Scientist: What makes this site chemically awkward for a small binder? The target is a GNAT-family N-acetyltransferase from Paenibacillaceae, an enzyme of the family that moves acetyl groups from acetyl-CoA.

Colleague: It mixes acidic side chains with aromatic and greasy ones. A binder has to answer the charge and also bury nonpolar surface, often with neighboring residues. Bear in mind that the shapes and rankings we discuss all come from a structure prediction model, and real binding may differ.

Scientist: Here are the two chains, each numbered from its own first residue.
Target: MNVTDLVRHARLVQVTRETLPEVHAMWLEAADWMKSQGINQWIASQLTLEAVDYCYSIGYMFIAKSDGESIGTFFLVKAEPDLWGDEGNQADCAYLHRLVVKRAYAGLGLGYRLLDLAAERLREQNLQVFRLDCMADSPKLNELYRKAGFTFRRRVDGDGWSANLYEKPLN
Starting binder, 65 residues: MLTLSERLRELERILRRYNREYFKMVVKPFYFKASPEKLKEVFKKVKKQRKKVRKVKKEMEKELQ

A model of the two together, with the target as the first chain:
Amino acid sequence: MNVTDLVRHARLVQVTRETLPEVHAMWLEAADWMKSQGINQWIASQLTLEAVDYCYSIGYMFIAKSDGESIGTFFLVKAEPDLWGDEGNQADCAYLHRLVVKRAYAGLGLGYRLLDLAAERLREQNLQVFRLDCMADSPKLNELYRKAGFTFRRRVDGDGWSANLYEKPLN
Amino acid sequence: MLTLSERLRELERILRRYNREYFKMVVKPFYFKASPEKLKEVFKKVKKQRKKVRKVKKEMEKELQ
């Protein structure tokens, strides 16, 4: 399968309780890889199956598949006031978290493809604004979001971390 | 002294606070770091508070019958 077909054939599958362990495994793989690279962005001890189940119960969880293979996952919620303040409760917005492309499929533009698939899903639900965030000092993620058409809104600083907030109109 | 409706609103306010604390640690672990012990502690608070909310809601349903 060539790269063009892998990207073109990517489709979203809605997560069920039976597929939660698969999502959990992808979260752990991403955390382990980041740790191996000196990027302590996802803390593996906080990535329990119980945490995956909680996210499943409060949001919208997807596995991306291409030609029968799971290639990544992401999680969407409709509120994010901790980073966005009062704006984070606006009714027409959705917030993406836990974007993962499996390491076996890294470097093929699938991050952009998963963002496009998420945007299509949100448009189908008549949402108006697609939002997300990343560490301010993560050049790859910041570049990914800018190239995917997201506009920087502001930086939020916390104890030992800084986040860049991004949004993209869906219409 | 609180009515059931006032009690429910207070319990739901507390539940929202616990849910936000747990959500931050689960969804954004780099921004909101937590030990396994802290994660379990906050989750127990969420579960306990959910039970309190359900109990008051059941009492309110009985009063409406």

Colleague: In the starting model, binder helix 1 supplies Arg20, which pairs with target Glu80 and Asp82, and Phe23, which lies against target Tyr54, Ile58 and Val77. The loop after it supplies Lys28, near target Glu80 and Asp133, and Tyr31, which hydrogen-bonds around target Asp133 to Met135 and Trp161. Helix 2 adds lighter contacts. This is the first working design.

Scientist: Take helix 2 first. Binder Arg50 only grazes target Tyr54. What does p.Arg50Met do?

Colleague: It is predicted to be neutral, so the working design stays as it is. Met50 finds no lasting contact with the target, and binder Lys28 loses its salt bridge with target Asp133. Arg50 contributes little in this model, which probably explains why losing its charge costs little.

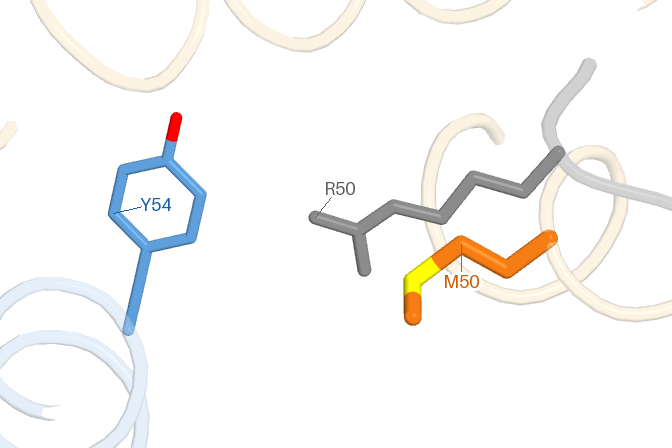
Close-up of p.Arg50Met, with the old side chain in gray, the new one in orange and the target's Tyr54 in blue. Each close-up shows one of several predicted models, with close polar atoms joined by dashes; the text follows the consensus of the predictions, so the two can differ.

Scientist: In the loop, binder Pro29 sits lightly among target Gln41, Trp42, Ile43, Gln46 and Arg98. What about p.Pro29Tyr?

Colleague: That ranks worse and is dropped. The model can't settle on a position for Tyr29, so there are no new contacts to interpret. The ring may simply be too large for the space proline occupies.

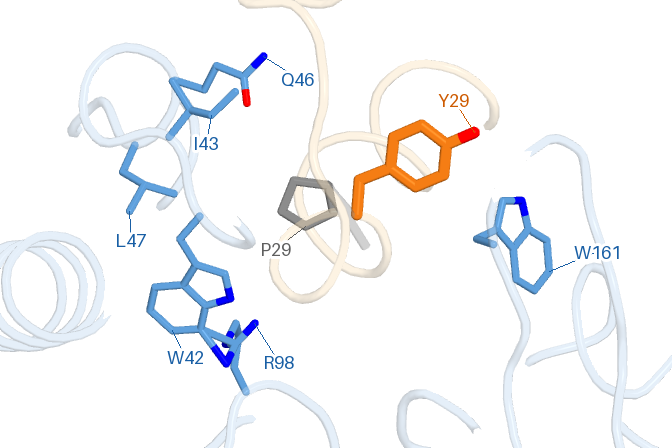
Close-up of p.Pro29Tyr, with target Trp42, Ile43, Gln46, Leu47, Arg98 and Trp161 drawn.

Scientist: The next step combines p.Lys28Arg, p.Lys33Arg and p.Arg50Lys. Binder Lys28 has salt bridges to target Glu80 and Asp133 and also meets Leu83 and His97. Lys33 touches nothing steadily, and Arg50 grazes Tyr54.

Colleague: Together they are predicted to be neutral, and the working design is unchanged. Arg28 keeps both salt bridges and the Leu83 contact but gives up His97. Arg33 and Lys50 make only glancing contacts, while binder Tyr31 loses its hydrogen bond to target Asp133. All three swaps preserve positive charge, which likely explains the small effect.

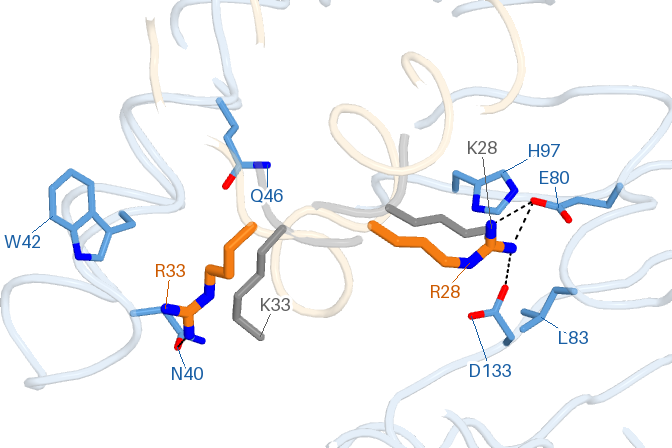
Close-up of p.Lys28Arg and p.Lys33Arg, with target Asn40, Trp42, Gln46, Glu80, Leu83, His97 and Asp133 drawn.

Scientist: Now p.Lys33Leu, p.Pro36Tyr and p.Arg50Asn together. Lys33 has no steady contact, Pro36 at the start of helix 2 brushes target Ser45, and Arg50 brushes Tyr54.

Colleague: This set ranks worse, so it isn't kept. None of the three new side chains gets a reliable position in the model. The contacts therefore don't say why, and the loss can't be pinned on any one mutation.

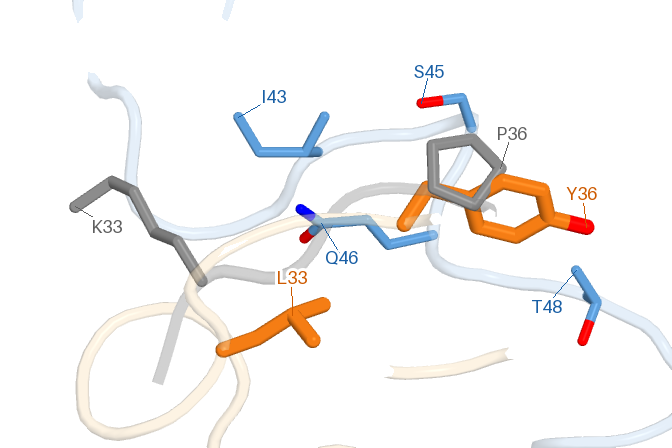
Close-up of p.Pro36Tyr and p.Lys33Leu, with target Ile43, Ser45, Gln46 and Thr48 drawn.

Scientist: Further along helix 2, binder Phe43 lies against target Glu50. What happens with p.Phe43Leu?

Colleague: It is predicted to be beneficial, and it becomes the working design. Leu43 still rests on Glu50. Elsewhere, Lys28 exchanges its Asp133 salt bridge for one with target Asp82, and Tyr31 now meets Met135. A smaller side chain may suit the spot beside this acid better, though the local contact hardly changes.

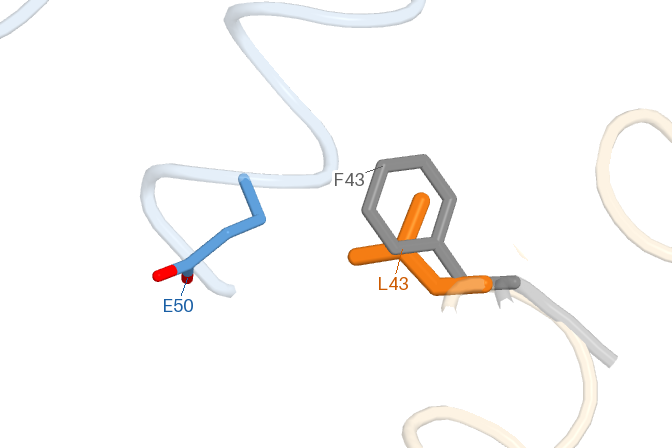
Close-up of p.Phe43Leu beside target Glu50.

Scientist: Then p.Val27Tyr, p.Ala34Glu and p.Leu39Tyr as a set. Binder Val27 packs against target Phe75 and His97, the backbone of Ala34 hydrogen-bonds to Gln46, and Leu39 leans on Gln46.

Colleague: This one ranks far worse, and the working design stands. The model places none of the new side chains with confidence. Two small or medium nonpolar residues become bulky tyrosines, so crowding is a fair suspicion, but the three changes can't be separated.

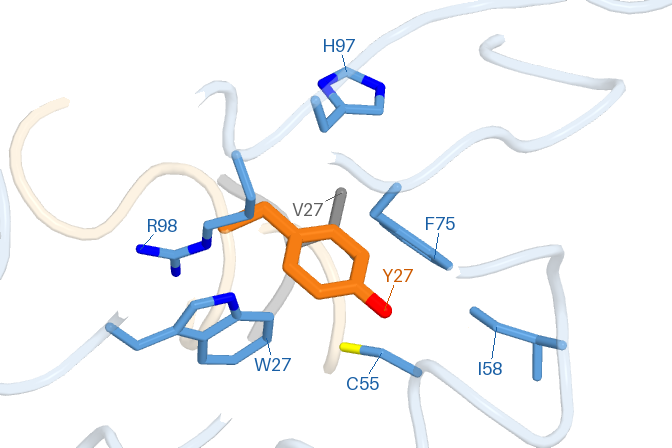
Close-up of p.Val27Tyr, with target Trp27, Cys55, Ile58, Phe75, His97 and Arg98 drawn.

Scientist: Back to the loop with p.Pro29Asn. Proline now packs against target Gln46 and Arg98.

Colleague: It ranks worse and is set aside. Asn29 does gain a hydrogen bond to Gln46, but the backbones of binder Met25 and Phe32 both lose theirs to that same residue. One new polar contact probably doesn't repay the two that go.

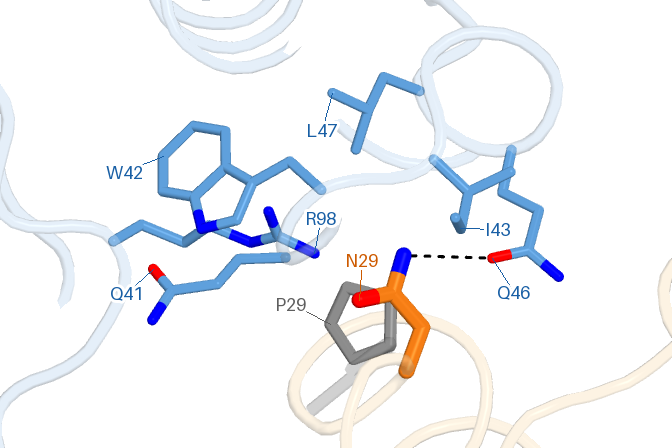
Close-up of p.Pro29Asn, with target Gln41, Trp42, Ile43, Gln46, Leu47 and Arg98 drawn.

Scientist: Binder Met25, in helix 1, reaches target Gln46 through its backbone. How does p.Met25Pro fare?

Colleague: It is predicted to be strongly deleterious, so Met25 stays. Pro25 has no dependable position, and the hydrogen bond to Gln46 is gone. Proline tends to disrupt a helix, which is the likely trouble here.

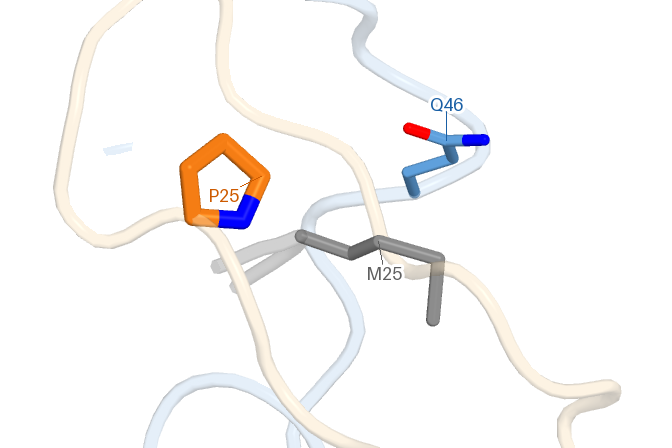
Close-up of p.Met25Pro near target Gln46.

Scientist: Another trio is p.Asn19Ser, p.Pro36Asp and p.Leu39Val. The backbone of binder Asn19 hydrogen-bonds to target Tyr54, Pro36 brushes Ser45, and Leu39 packs on Gln46.

Colleague: As a group they rank better and become the working design. Ser19 keeps the backbone bond and also packs on Tyr54, Asp36 hydrogen-bonds to target Ser45 and Gln46, and Val39 still covers Gln46. Asp36 may help by offering a polar partner to polar residues, but the gain belongs to the trio.

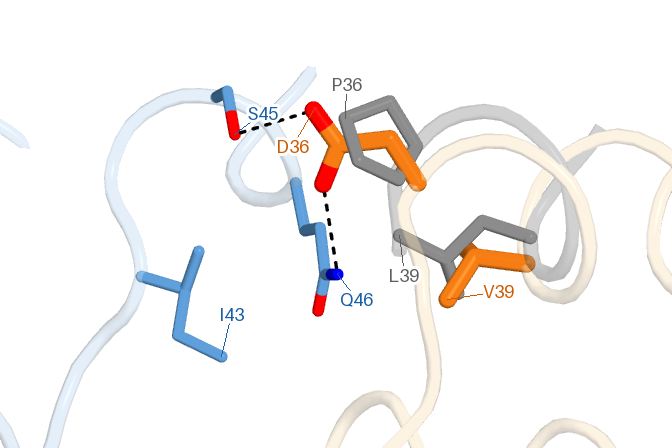
Close-up of p.Pro36Asp and p.Leu39Val, with target Ile43, Ser45 and Gln46 drawn.

Scientist: In helix 1, binder Val26 packs on target Ala51, and its backbone hydrogen-bonds to Arg98. What does p.Val26Phe change?

Colleague: This mutation is predicted to be beneficial and is carried forward. Phe26 keeps both contacts and adds target Trp27, Gln46, Leu47, Cys55 and the side of Arg98. The larger aromatic side chain likely covers more nonpolar surface. Some contacts elsewhere slip, including that of binder Phe30 with Trp161.

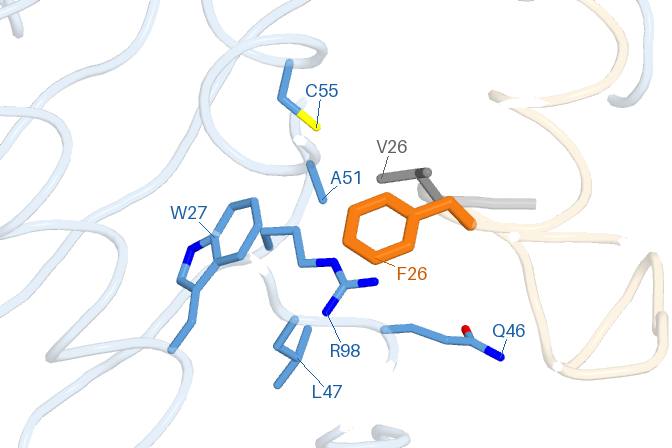
Close-up of p.Val26Phe, with target Trp27, Gln46, Leu47, Ala51, Cys55 and Arg98 drawn.

Scientist: Its neighbor Phe23 now meets target Ile58, Val77, Glu80 and His97. Can p.Phe23Asn work there?

Colleague: The model ranks it far worse, so Phe23 remains. Asn23 hydrogen-bonds to target Tyr54 and packs on it, but all four earlier contacts vanish. A small polar side chain is probably a poor substitute for an aromatic one beside Ile58 and Val77.

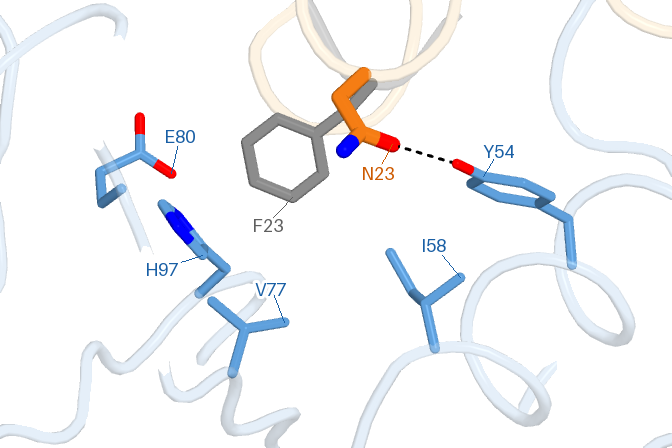
Close-up of p.Phe23Asn, with target Tyr54, Ile58, Val77, Glu80 and His97 drawn.

Scientist: Next, p.Arg16Asn, p.Lys28Leu and p.Phe30Pro together. Binder Arg16 touches nothing steadily, Lys28 has salt bridges to target Glu80 and Asp133 and packs on His97, and Phe30 covers Gln41 and Met135.

Colleague: The combination is predicted to be neutral, and the working design doesn't move. Leu28 lies against Glu80 and Leu83, Pro30 keeps both of Phe30's contacts, and Asn16 still touches nothing. Leucine's nonpolar contact with Leu83 may partly offset the lost charge pairing.

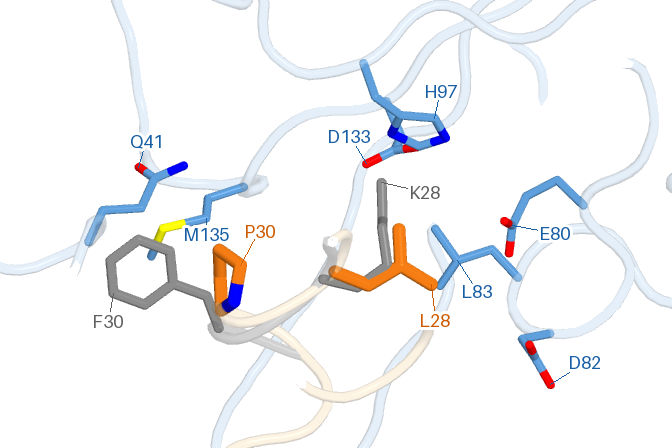
Close-up of p.Lys28Leu and p.Phe30Pro, with target Gln41, Glu80, Asp82, Leu83, His97, Asp133 and Met135 drawn.

Scientist: What about p.Ser19Val, p.Phe26Ala and p.Phe30Gln? Ser19 hydrogen-bonds to target Tyr54 through both backbone and side chain. Phe26 has the broad contact you describe, and Phe30 covers Gln41 and Met135.

Colleague: That set ranks worse and is rejected. Val19 keeps only the backbone bond and some packing, Ala26 keeps only its backbone bond to Arg98, and Gln30 holds its place, with a backbone bond to Gln41. Losing the large side chain at 26 is a plausible cause, though this step doesn't isolate it.

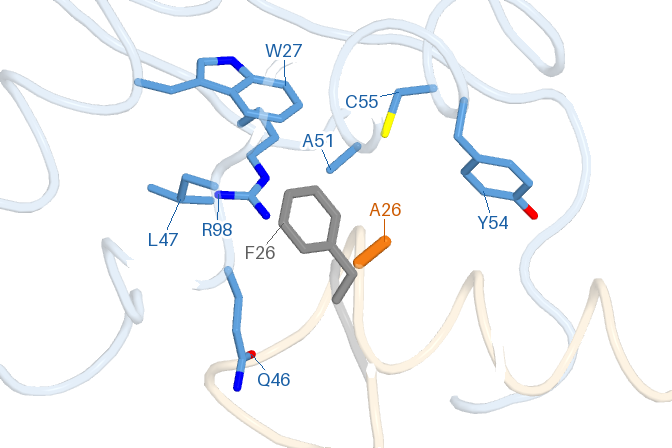
Close-up of p.Phe26Ala, with target Trp27, Gln46, Leu47, Ala51, Tyr54, Cys55 and Arg98 drawn.

Scientist: Try position 30 alone, then. Phe30 packs on target Gln41 and Met135, so what does p.Phe30Trp do?

Colleague: It is predicted to be deleterious, and Phe30 stays. Trp30 touches the same two residues, and binder Lys28 even gains a hydrogen bond to target His97. The contacts don't explain the drop.

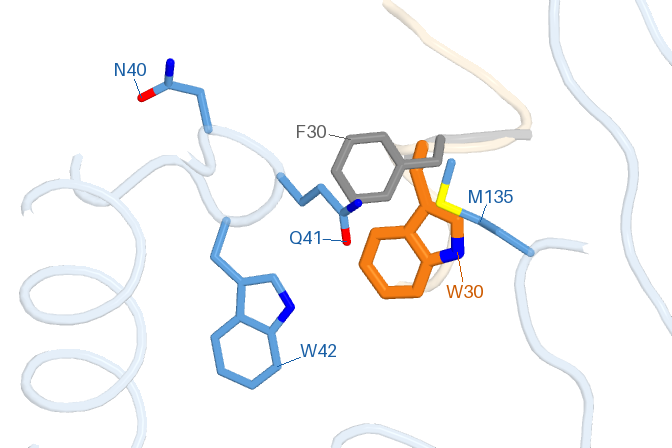
Close-up of p.Phe30Trp, with target Asn40, Gln41, Trp42 and Met135 drawn.

Scientist: Now p.Lys28Leu and p.Phe30Pro return, this time with p.Lys47Val. Lys28 and Phe30 have the contacts already described, and binder Lys47, in helix 2, packs on target Glu50.

Colleague: This version ranks better and becomes the working design. Leu28 rests on Glu80, Pro30 on Met135, and Val47 barely reaches Glu50, while binder Leu43 gains target Ala51. The same loop pair is neutral alongside p.Arg16Asn, so Val47 may matter, but neither step tests it alone.

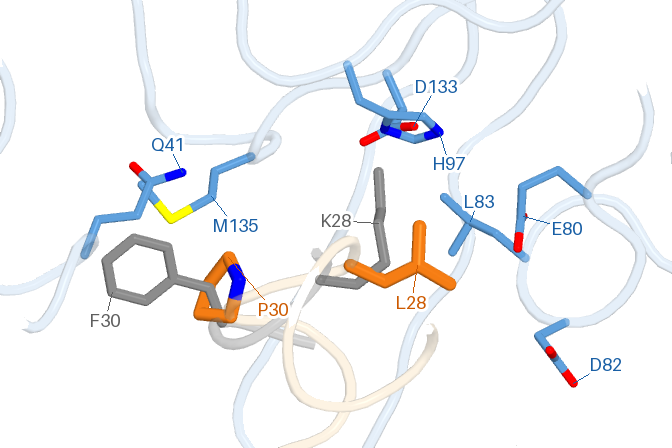
Close-up of p.Lys28Leu and p.Phe30Pro, with target Gln41, Glu80, Asp82, Leu83, His97, Asp133 and Met135 drawn.

Scientist: Phe23 meets target Ile58, Val77 and Glu80 in this model. Is a nonpolar replacement, p.Phe23Leu, enough?

Colleague: No, it ranks far worse and is discarded. Leu23 holds on to Ile58 but loses Val77 and Glu80, and binder Lys40 lets go of target Ser45. Leucine is nonpolar too, so the ring's size or aromatic character seems to matter.

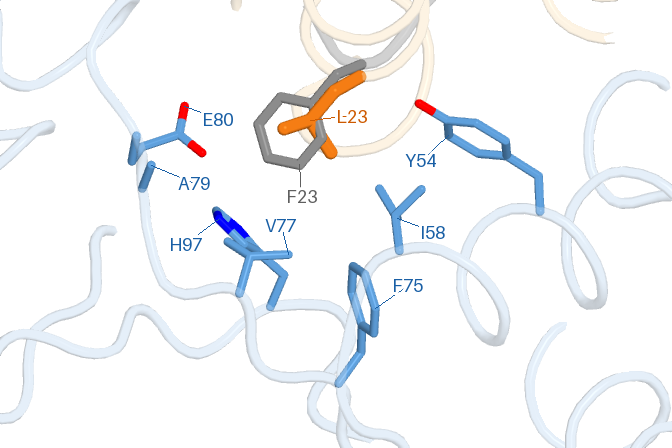
Close-up of p.Phe23Leu, with target Tyr54, Ile58, Phe75, Val77, Ala79, Glu80 and His97 drawn.

Scientist: Binder Ser35, in the loop, has no steady contact with the target. Does p.Ser35Thr matter?

Colleague: It is predicted to be neutral, and the working design is kept. Thr35 has no steady contact either, though binder Phe32 loses its packing on target Trp161. A small change away from the target would be expected to do little.

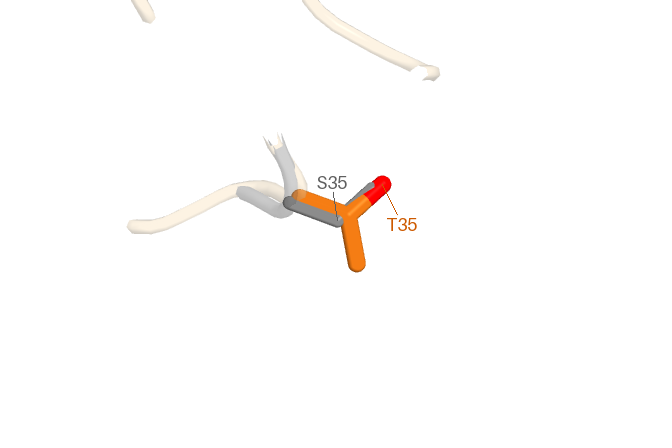
Close-up of p.Ser35Thr, where no target residue is close enough to be drawn.

Scientist: And p.Arg13Lys, p.Pro29Asn and p.Arg50Met together? Arg13 touches nothing, and Pro29 grazes target Gln41 and Arg98. Arg50 now has a salt bridge with target Asp53 and a hydrogen bond to Ser57, though it sits near the like charge of Arg17.

Colleague: The trio ranks far worse, so the working design stands. Asn29 hydrogen-bonds to target Glu80 and packs on Leu83, but Met50 has no steady contact and Lys13 has none either. Methionine can't replace arginine's charge beside Asp53, a likely part of the loss, though p.Pro29Asn also ranks worse by itself.

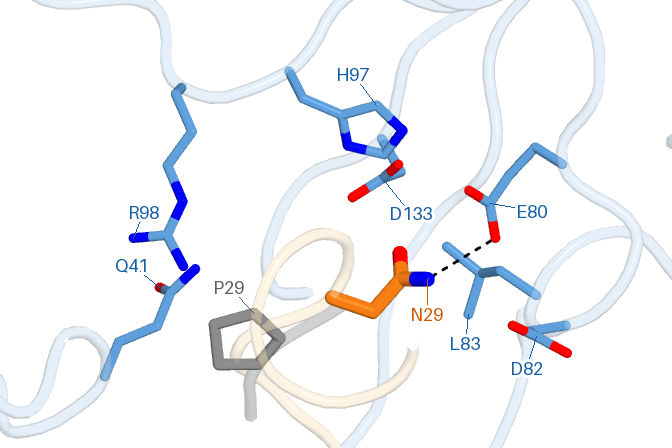
Close-up of p.Pro29Asn, with target Gln41, Glu80, Asp82, Leu83, His97, Arg98 and Asp133 drawn.

Scientist: Which design comes out on top?

Colleague: The one reached with p.Lys28Leu, p.Phe30Pro and p.Lys47Val, which also carries p.Asn19Ser, p.Val26Phe, p.Pro36Asp, p.Leu39Val and p.Phe43Leu. It is predicted to rank far better than the start, with a confidently modelled interface.
Best-ranked binder: MLTLSERLRELERILRRYSREYFKMFVLPPYFKASDEKVKEVLKKVVKQRKKVRKVKKEMEKELQ

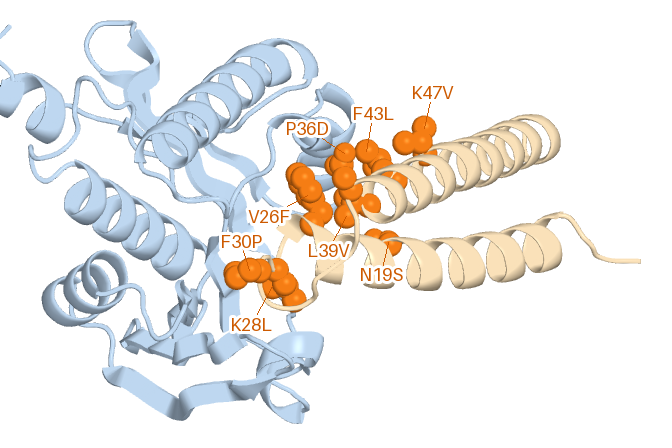
The whole final complex, with the target in pale blue, the binder in pale orange and the side chains that differ from the start as orange spheres.

Scientist: So what does this target want from a binder?

Colleague: Above all, the predictions favor aromatic side chains on helix 1. Position 23 wants phenylalanine against target Ile58 and Val77, since asparagine and leucine each rank far worse. Position 26 wants phenylalanine over valine, to fill the area around Trp27, Leu47, Ala51 and Cys55. Proline at 25 is to be avoided.

Scientist: And the loop?

Colleague: Keep Pro29, because tyrosine and asparagine each rank worse alone. Position 28 tolerates arginine or leucine in combinations, so a positive charge near Glu80 doesn't look essential. At 30, proline appears in one neutral and one beneficial set, while tryptophan alone ranks worse. Tyr31 holds a dense set of contacts around Asp133 to Met135 and Trp161, and Arg20 pairs with Asp82. Both look worth keeping, but neither is tested.

Scientist: Helix 2?

Colleague: Leucine is favored over phenylalanine at 43, beside Glu50. Ser19 on helix 1, with Asp36 and Val39 here, is favored only as a group, with Asp36 answering Ser45 and Gln46. Val47 is promising but unproven. Arg50 depends on context: methionine is neutral while arginine barely touches the target, but the later loss comes in a set, once arginine pairs with Asp53. It's worth checking what a residue touches in the current model before replacing it.